Variants of a minibinder against a Eubacterium 4'-phosphopantetheinyl transferase family protein

The target was a 4'-phosphopantetheinyl transferase family protein from Eubacterium.

Target sequence: MVDTIIISIAEAKKVSADFFIANYPLRYKRSFQYSNSDDALRCLAVALLLDKAGIKENEVTVDENGKPALKNGGYISISHSGEYCALAVADTPVGVDVEQIGRVDDRIASRFFTETERQWAHGDATRLTVVWTVKEAVAKLDGTGIKMLWNSIDVTPLVNGNELDFNGKKIKAEIKNLDNYILSVCKACTP

Starting binder sequence: GDGDDEDEEERGWRRYLRDRREFERETRRDLEGSPDYDLDDPEDRAWYEQATDFLLEQVDSFYEV

Modelled complex:
């Protein structure tokens, strides 16, 4: 079971600094380290996602691979792009990615996609973004490094609605269109 | 735990910095060396900057940085 929450980063503008100082003080301090105001706002929006999921700041850590994790069991994945931030929470390994349609193009796909993935997408901006977000979500689910985007793993089964066998896990994807954005969530199936 | 939490976060931070540096270096070499575009052409240069920003954002998103 996956609980997925997505919000606009603009929601963070509506929240008093007092809320962040009281409930997510480390993330509030971290937000000042960004030079770009939208990056700072994305940082604060993650606190709102955590709050909506009932996750306290002291329950979140960074695992040995550098990925966000929960101290007390369970799995999370966080993504932000442009106007949105997303959080996925599950009892099994999970990955989430959100991305604006149009940022992934054929030049990027020629370097990172398999031939089968490129054929599935056939240059369509929406389909290119679907393939990319699923590949990113699988990489986050796996958690061992970003270099998986260079790998030959073929996510075509997932974008066709089938399971993918990867590293001894069966993975399913849920893919949503969100008005010019794609949100993809990948979860390991319960045995 | 002060020591255990800092050790995990430090290892994660070092991994992020290493992966980002390596990813950026490899990505820039790959994009700059491609025969498919000319970085002296303003349109190709604009694409290169946008693509590089996009790809580095993926590393930051992966590590939630």
């Amino acid at each position: 079971m996956v609980d997925t929450i997505i919000i606009s980063i603009a929601e963070a503008k509506k929240v008093s600094a007092d809320f962040f100082i009281a409930n997510y003080p480390l993330r509030y301090k971290r937000s000042f380290q960004y030079s770009n105001s939208d990056d700072a706002l994305r940082c604060l929006a993650v606190a709102l996602l955590l709050d909506k999921a009932g996750i306290k700041e002291n329950e979140v850590t960074v695992d040995e691979n550098g990925k966000p994790a929960l101290k007390n069991g369970g799995y999370i994945s966080i993504s932000h792009s442009g106007e949105y931030c997303a959080l996925a929470v599950a009892d099994t390994p999970v990955g989430v990615d959100v991305e604006q349609i149009g940022r992934v193009d054929d030049r990027i796909a020629s370097r990172f996609f398999t031939e089968t993935e490129r054929q599935w997408a056939h240059g369509d901006a929406t389909r290119l973004t679907v393939v990319w977000t699923v590949k990113e979500a699988v990489a986050k689910l796996d958690g061992t490094g970003i270099k998986m985007l260079w790998n030959s793993i073929d996510v075509t089964p997932l974008v066709n609605g089938n399971e993918l066998d990867f590293n001894g896990k069966k993975i399913k994807a849920e893919i949503k269109n969100l008005d010019n954005y794609i949100l993809s969530v990948c979860k390991a199936c319960t045995p | 735990g002060d020591g255990d939490d800092e050790d995990e976060e430090e290892r994660g931070w070092r991994r992020y910095l290493r992966d980002r540096r390596e990813f950026e270096r490899e990505t820039r070499r790959d994009l700059e060396g491609s025969p498919d575009y000319d970085l002296d052409d303003p349109e190709d240069r604009a694409w290169y900057e946008q693509a590089t920003d996009f790809l580095l954002e993926q590393v930051d998103s992966f590590y939630e940085v």

All structures and effects on binding described here were computed, and none has been tested by experiment.

The first mutant changed valine 65 to leucine, and predicted binding was essentially unaffected. At the binder's C-terminus, valine had only grazed the target's Arg30, Tyr34 and His80. The longer leucine rested against Arg30 without clear benefit, so the starting design remained the incumbent.

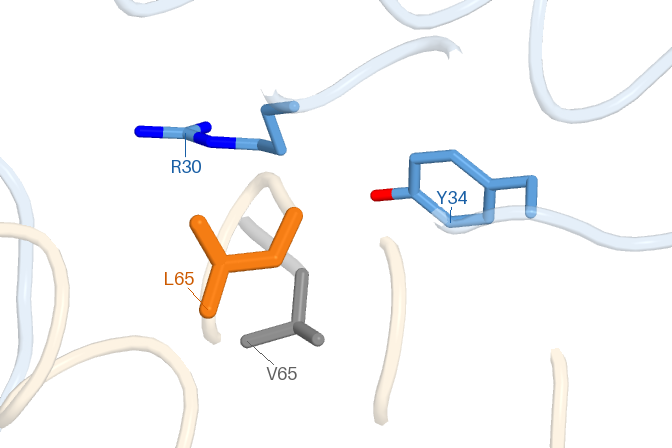
Valine 65 to leucine, with the old side chain in gray, the new one in orange, and target Arg30 and Tyr34 in blue. Throughout, dashed lines are the polar contacts of just the one model drawn; some don't hold up in repeat predictions, and the text doesn't count them.

In the glycine 12 to asparagine mutant, the binder's modeled hold on the target was stronger. Glycine, in the first helix, had scarcely reached the target's Val62 and Gly66, whereas asparagine packed against Val62. A modest side chain may have filled a small gap there. This mutant became the incumbent.

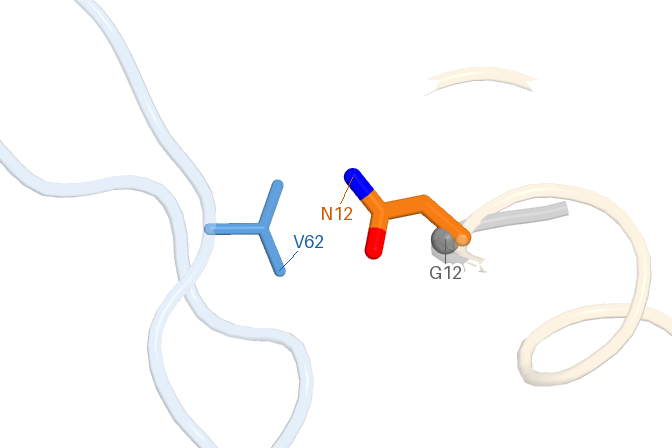
Glycine 12 to asparagine beside target Val62, with the old binder superimposed on the new pose.

With aspartate 30 changed to glutamate, predicted binding held steady against the incumbent. Either acid at this first-helix position formed a salt bridge and a backbone hydrogen bond with the target's Arg111. Glutamate's extra methylene added packing but no evident advantage, and aspartate stayed.

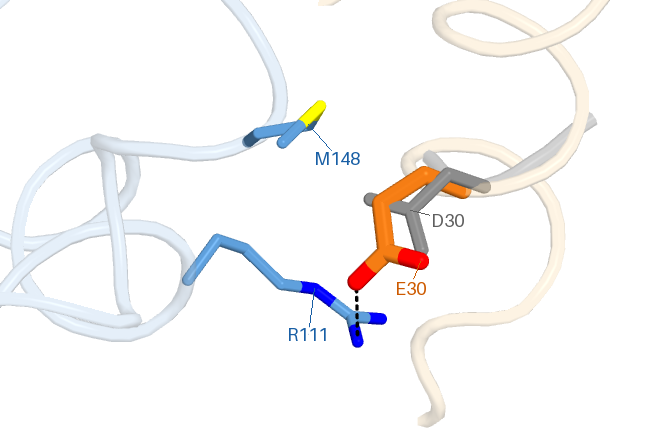
Aspartate 30 to glutamate, with target Arg111 and Met148.

In the tryptophan 47 to phenylalanine mutant, computed recognition of the target was intact. Both rings lay against the target's Arg107 from the binder's second helix. Phenylalanine lost the hydrogen bond to target Asp105, perhaps offset by new contacts between binder Asp36 and Arg107. The change was not kept.

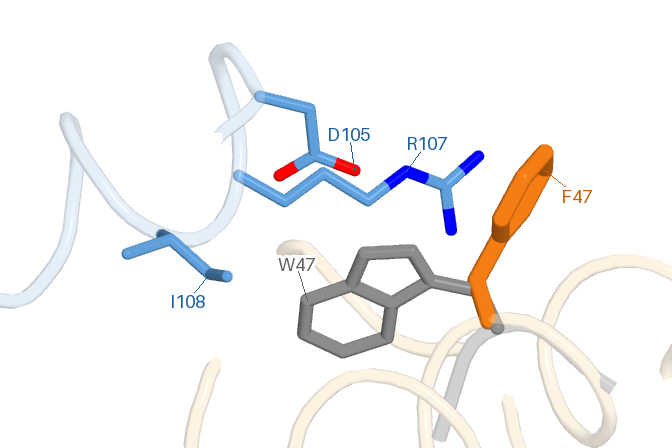
Tryptophan 47 to phenylalanine, with target Asp105, Arg107 and Ile108.

Changing phenylalanine 54 to serine was predicted to be detrimental to binding. The second-helix ring had nestled among the target's Glu99, Arg103, Val104, Ile108 and Trp132. Serine offered only a hydrogen bond to Arg103, and binder Gln58 and Ser61 lost hydrogen bonds of their own. A small polar group probably could not replace that packing, and phenylalanine stayed.

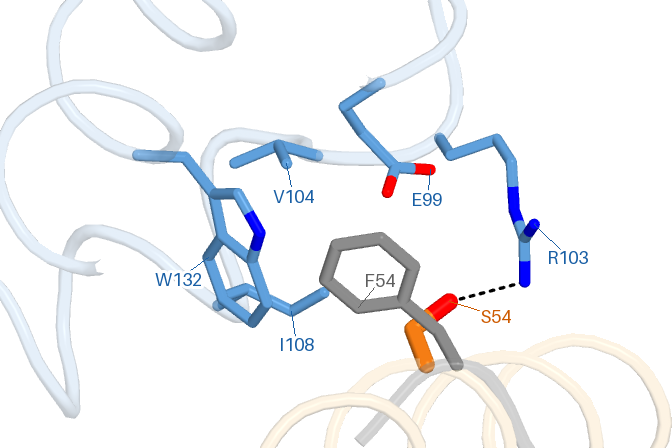
Phenylalanine 54 to serine, among target Glu99, Arg103, Val104, Ile108 and Trp132.

The sequence carrying serine 61 to aspartate was modeled to bind about as tightly as the incumbent. This second-helix position kept its hydrogen bonds to the target's Ser79 and His80 backbone, while its hydrogen bond to target Lys140 became a salt bridge. Repulsion from the target's nearby Asp97 may have canceled any gain, and serine was retained.

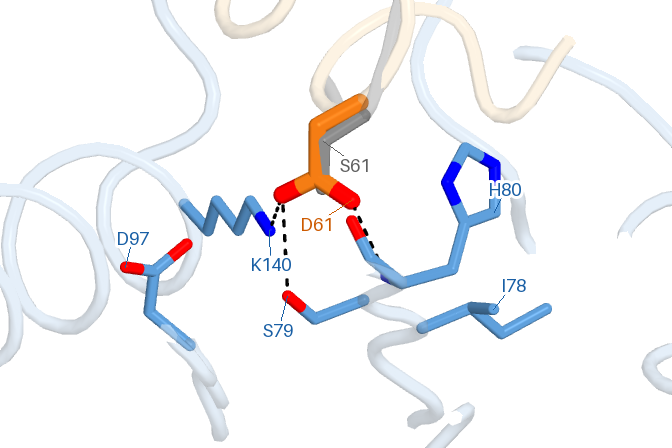
Serine 61 to aspartate, with target Ser79, His80, Asp97 and Lys140.

The next mutant changed glutamate 57 to aspartate, leaving expected binding much as it was. The shorter acid still reached from the second helix to form a salt bridge with the target's Arg103, suggesting that either length served. The incumbent stood.

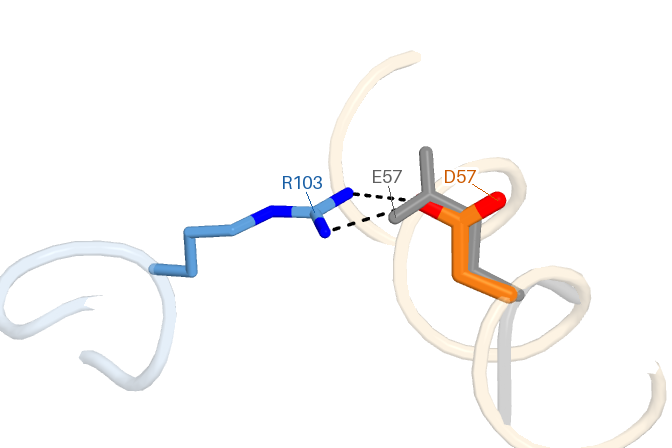
Glutamate 57 to aspartate, beside target Arg103.

In the tryptophan 13 to glutamate mutant, the predicted hold on the target was weaker. The first-helix indole had lain across the target's Arg30, Gln33 and Tyr34, whereas glutamate made no lasting contact. Binder Glu9 also lost its salt bridge to Arg30. This patch seemed to suit a broad ring better than another acid, and the change was dropped.

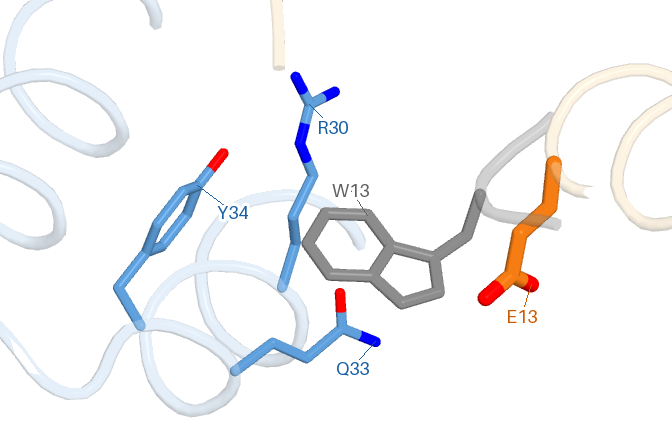
Tryptophan 13 to glutamate, with target Arg30, Gln33 and Tyr34.

With tyrosine 63 changed to arginine, computed binding stayed level with the incumbent. At the end of the second helix, packing against the target's Gly66 gave way to a hydrogen bond to the backbone of target Asn65. The trade appeared even and was not adopted.

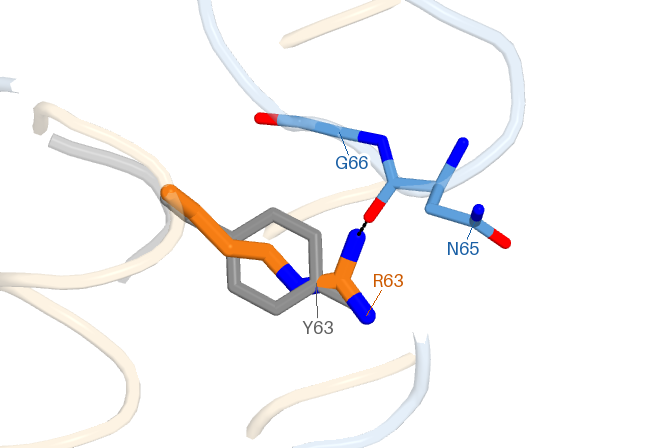
Tyrosine 63 to arginine, with target Asn65 and Gly66.

In the asparagine 12 to tyrosine mutant, modeled recognition of the target was poorer. Tyrosine gave up the contact with target Val62 and found no stable replacement, while the binder's neighboring Trp13 came away from target Gln33. The ring was probably too bulky for this spot, so asparagine stayed.

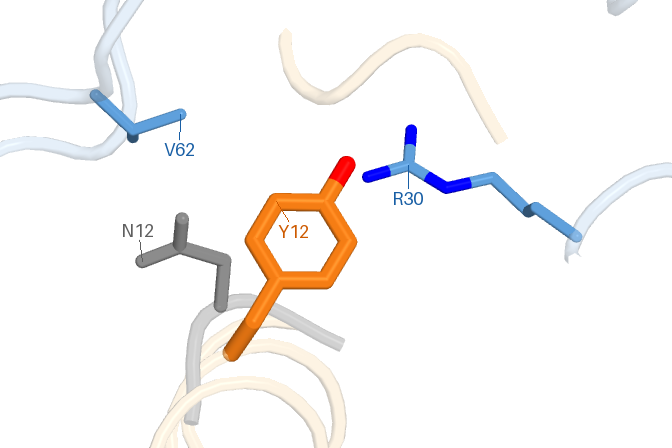
Asparagine 12 to tyrosine, with target Arg30 and Val62.

Changing glutamate 64 to glutamine was predicted to be neutral for binding. In the binder's tail, glutamate had formed salt bridges with the target's Arg27 and Arg30 and sat against its Val46, Pro68 and Ile78. Glutamine instead hydrogen-bonded to target Tyr34 and, through its backbone, to both arginines. The charge appeared dispensable, but the incumbent stood.

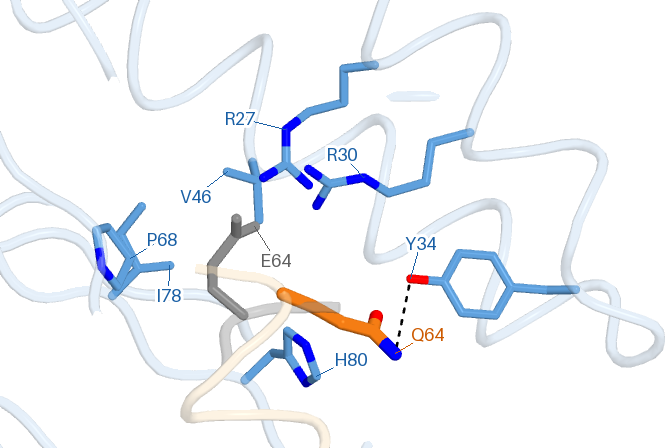
Glutamate 64 to glutamine, with target Arg27, Arg30, Tyr34, Val46, Pro68 and Ile78.

The sequence carrying tyrosine 63 to glutamine bound with about the same computed tightness. Glutamine leaned on the target's Gly66 as tyrosine had, suggesting that this contact needed no aromatic ring. The change was not carried forward.

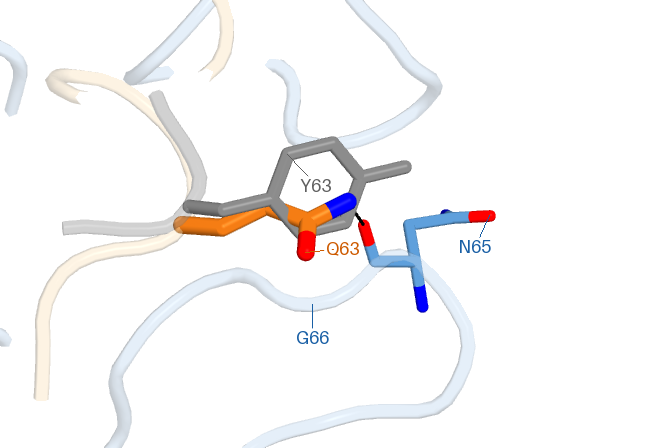
Tyrosine 63 to glutamine, with target Asn65 and Gly66.

Another mutant changed glutamate 64 to glycine, and predicted binding was enhanced. The salt bridges to the target's Arg27 and Arg30 disappeared, as did the side-chain packing. Glycine's backbone hydrogen-bonded to Arg27, and the backbone of binder Val65 reached target Arg42. Since removing the charge with glutamine had not helped, glycine's small size or flexibility probably let the tail settle better. This mutant, which retained Asn12, became the incumbent.

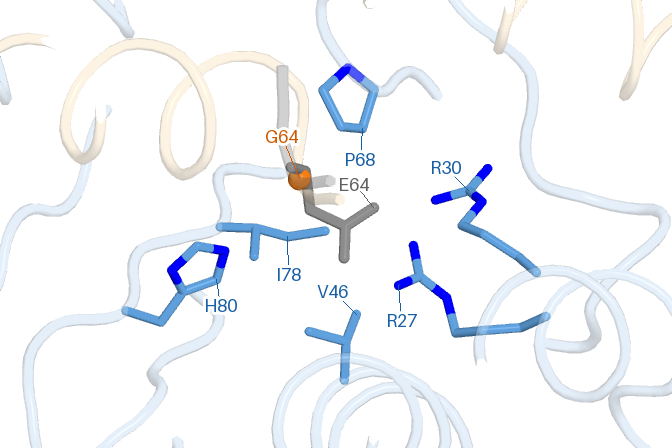
Glutamate 64 to glycine, with target Arg27, Arg30, Val46, Pro68 and Ile78.

In the leucine 55 to glycine mutant, the modeled hold on the target was far weaker. Leucine had pressed against the target's Phe112 and Trp132, while glycine made no persistent contact. Losing that hydrophobic packing was the likely cause, and glycine may also have destabilized the second helix. Leucine stayed.

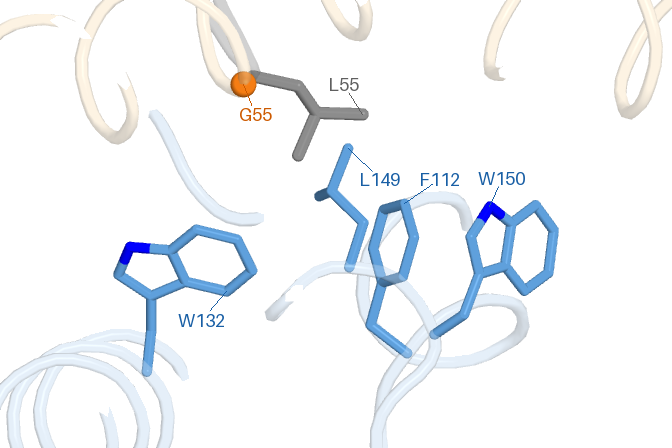
Leucine 55 to glycine, with target Phe112, Trp132, Leu149 and Trp150.

With valine 59 changed to methionine, expected binding held steady. Both side chains only brushed the target's Ile146 from the second helix, so the added length apparently found little to grip. Valine was retained.

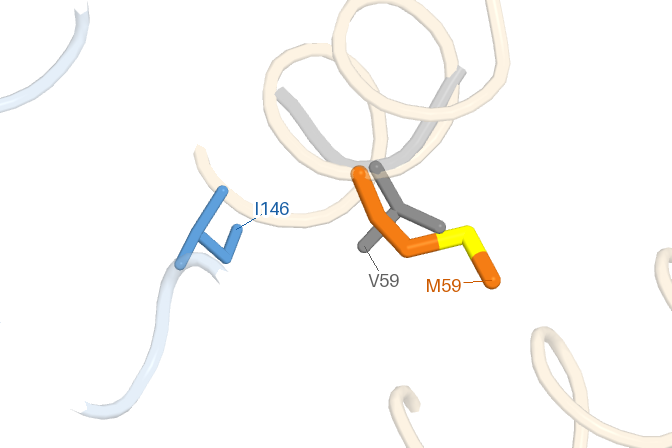
Valine 59 to methionine, beside target Ile146.

When tryptophan 47 to phenylalanine was tried again, now alongside Gly64, predicted recognition remained intact. As before, the ring stayed against target Arg107, the hydrogen bond to target Asp105 went, and binder Asp36 engaged Arg107. The incumbent kept tryptophan.

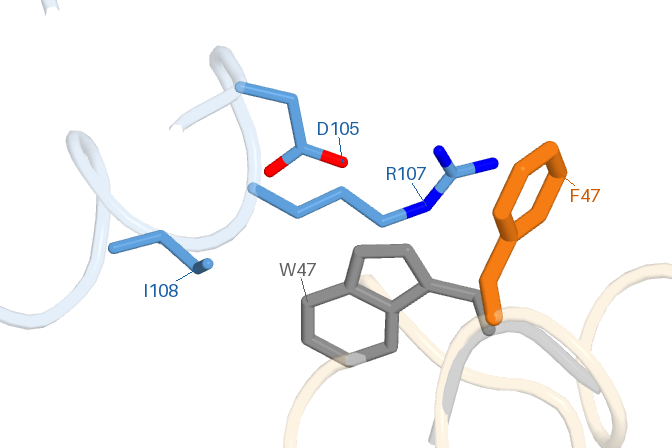
Tryptophan 47 to phenylalanine, near target Asp105, Arg107 and Ile108.

Changing serine 34 to alanine was computed to be neutral for binding. In the loop between the binder's helices, either residue made only glancing contact with the target's Arg111, so the hydroxyl seemed to contribute little. The change was not kept.

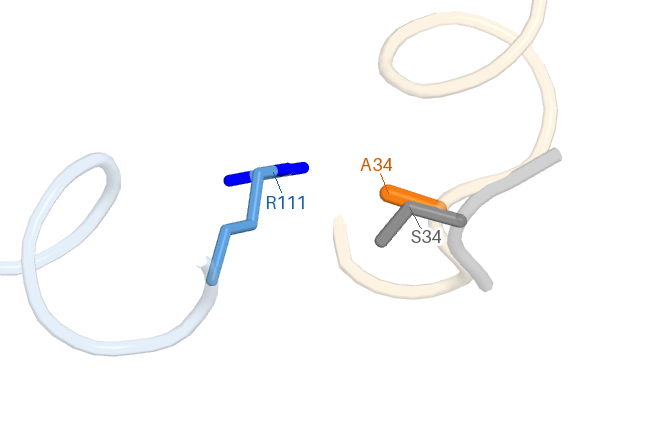
Serine 34 to alanine, beside target Arg111.

The sequence carrying valine 65 to phenylalanine was predicted to bind with little change in tightness. The ring lay against the target's Arg30, and the backbone hydrogen-bonded to target Tyr34 as well as Arg42. Binder Gln58, however, lost its hydrogen bonds to target Glu99 and Trp132, which may have offset the gains. Valine stayed.

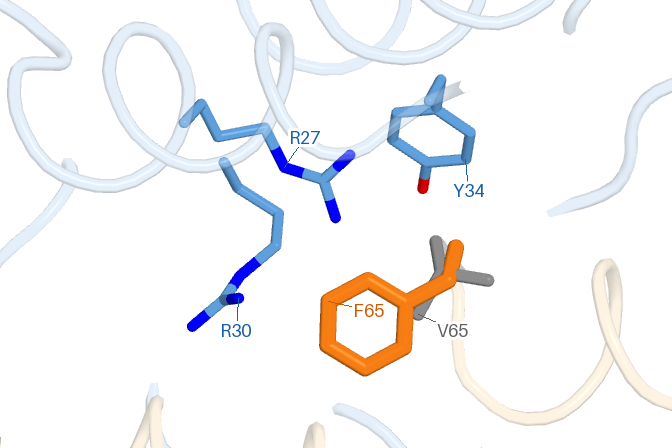
Valine 65 to phenylalanine, with target Arg27, Arg30 and Tyr34.

The best design overall combined glycine 12 to asparagine with glutamate 64 to glycine. Its predicted binding was far better than that of the start, and its interface was modeled with confidence.

Final binder sequence: GDGDDEDEEERNWRRYLRDRREFERETRRDLEGSPDYDLDDPEDRAWYEQATDFLLEQVDSFYGV

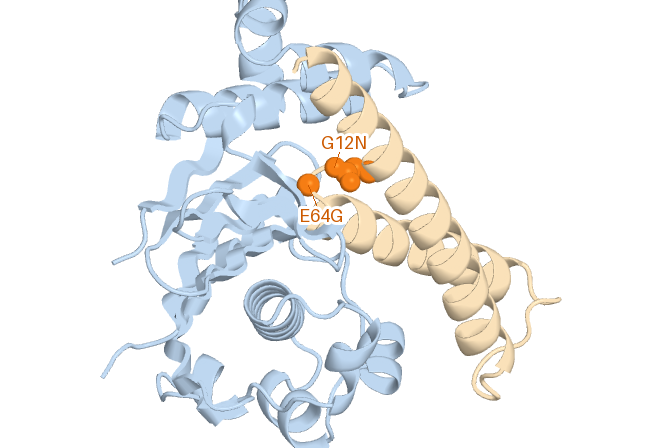
The final complex, with the target in pale blue, the binder in pale orange, and side chains that differ from the start as orange spheres.

The predictions favored large hydrophobic side chains at the binder's main anchors: Leu55 against target Phe112 and Trp132, Phe54 against target Val104, Ile108 and Trp132, and Trp13 across target Arg30, Gln33 and Tyr34. Small or polar replacements weakened modeled binding, most severely at Leu55, although each anchor was tested with only one substitute. Binder position 12 did best with a modest side chain, asparagine, against target Val62. Position 64 did best with glycine, with the tail's backbone meeting target Arg27 and Arg42.

Around these positions, the favored model placed binder Glu9, Glu26, Asp44 and Glu57 opposite target Arg30, Lys147, Arg107 and Arg103, respectively. Binder Phe23 and Phe62 added packing and Gln58 added hydrogen bonds. Of these supporting residues only Glu57 was varied, so their individual importance remained uncertain.

Binder positions 30, 34, 47, 57, 59, 61, 63 and 65 tolerated the changes tried without a clear predicted gain, even where contacts were added. What the predictions disfavored was stripping the hydrophobic anchors, putting a bulky ring at position 12, or keeping a long polar side chain at position 64 for the sake of its contacts.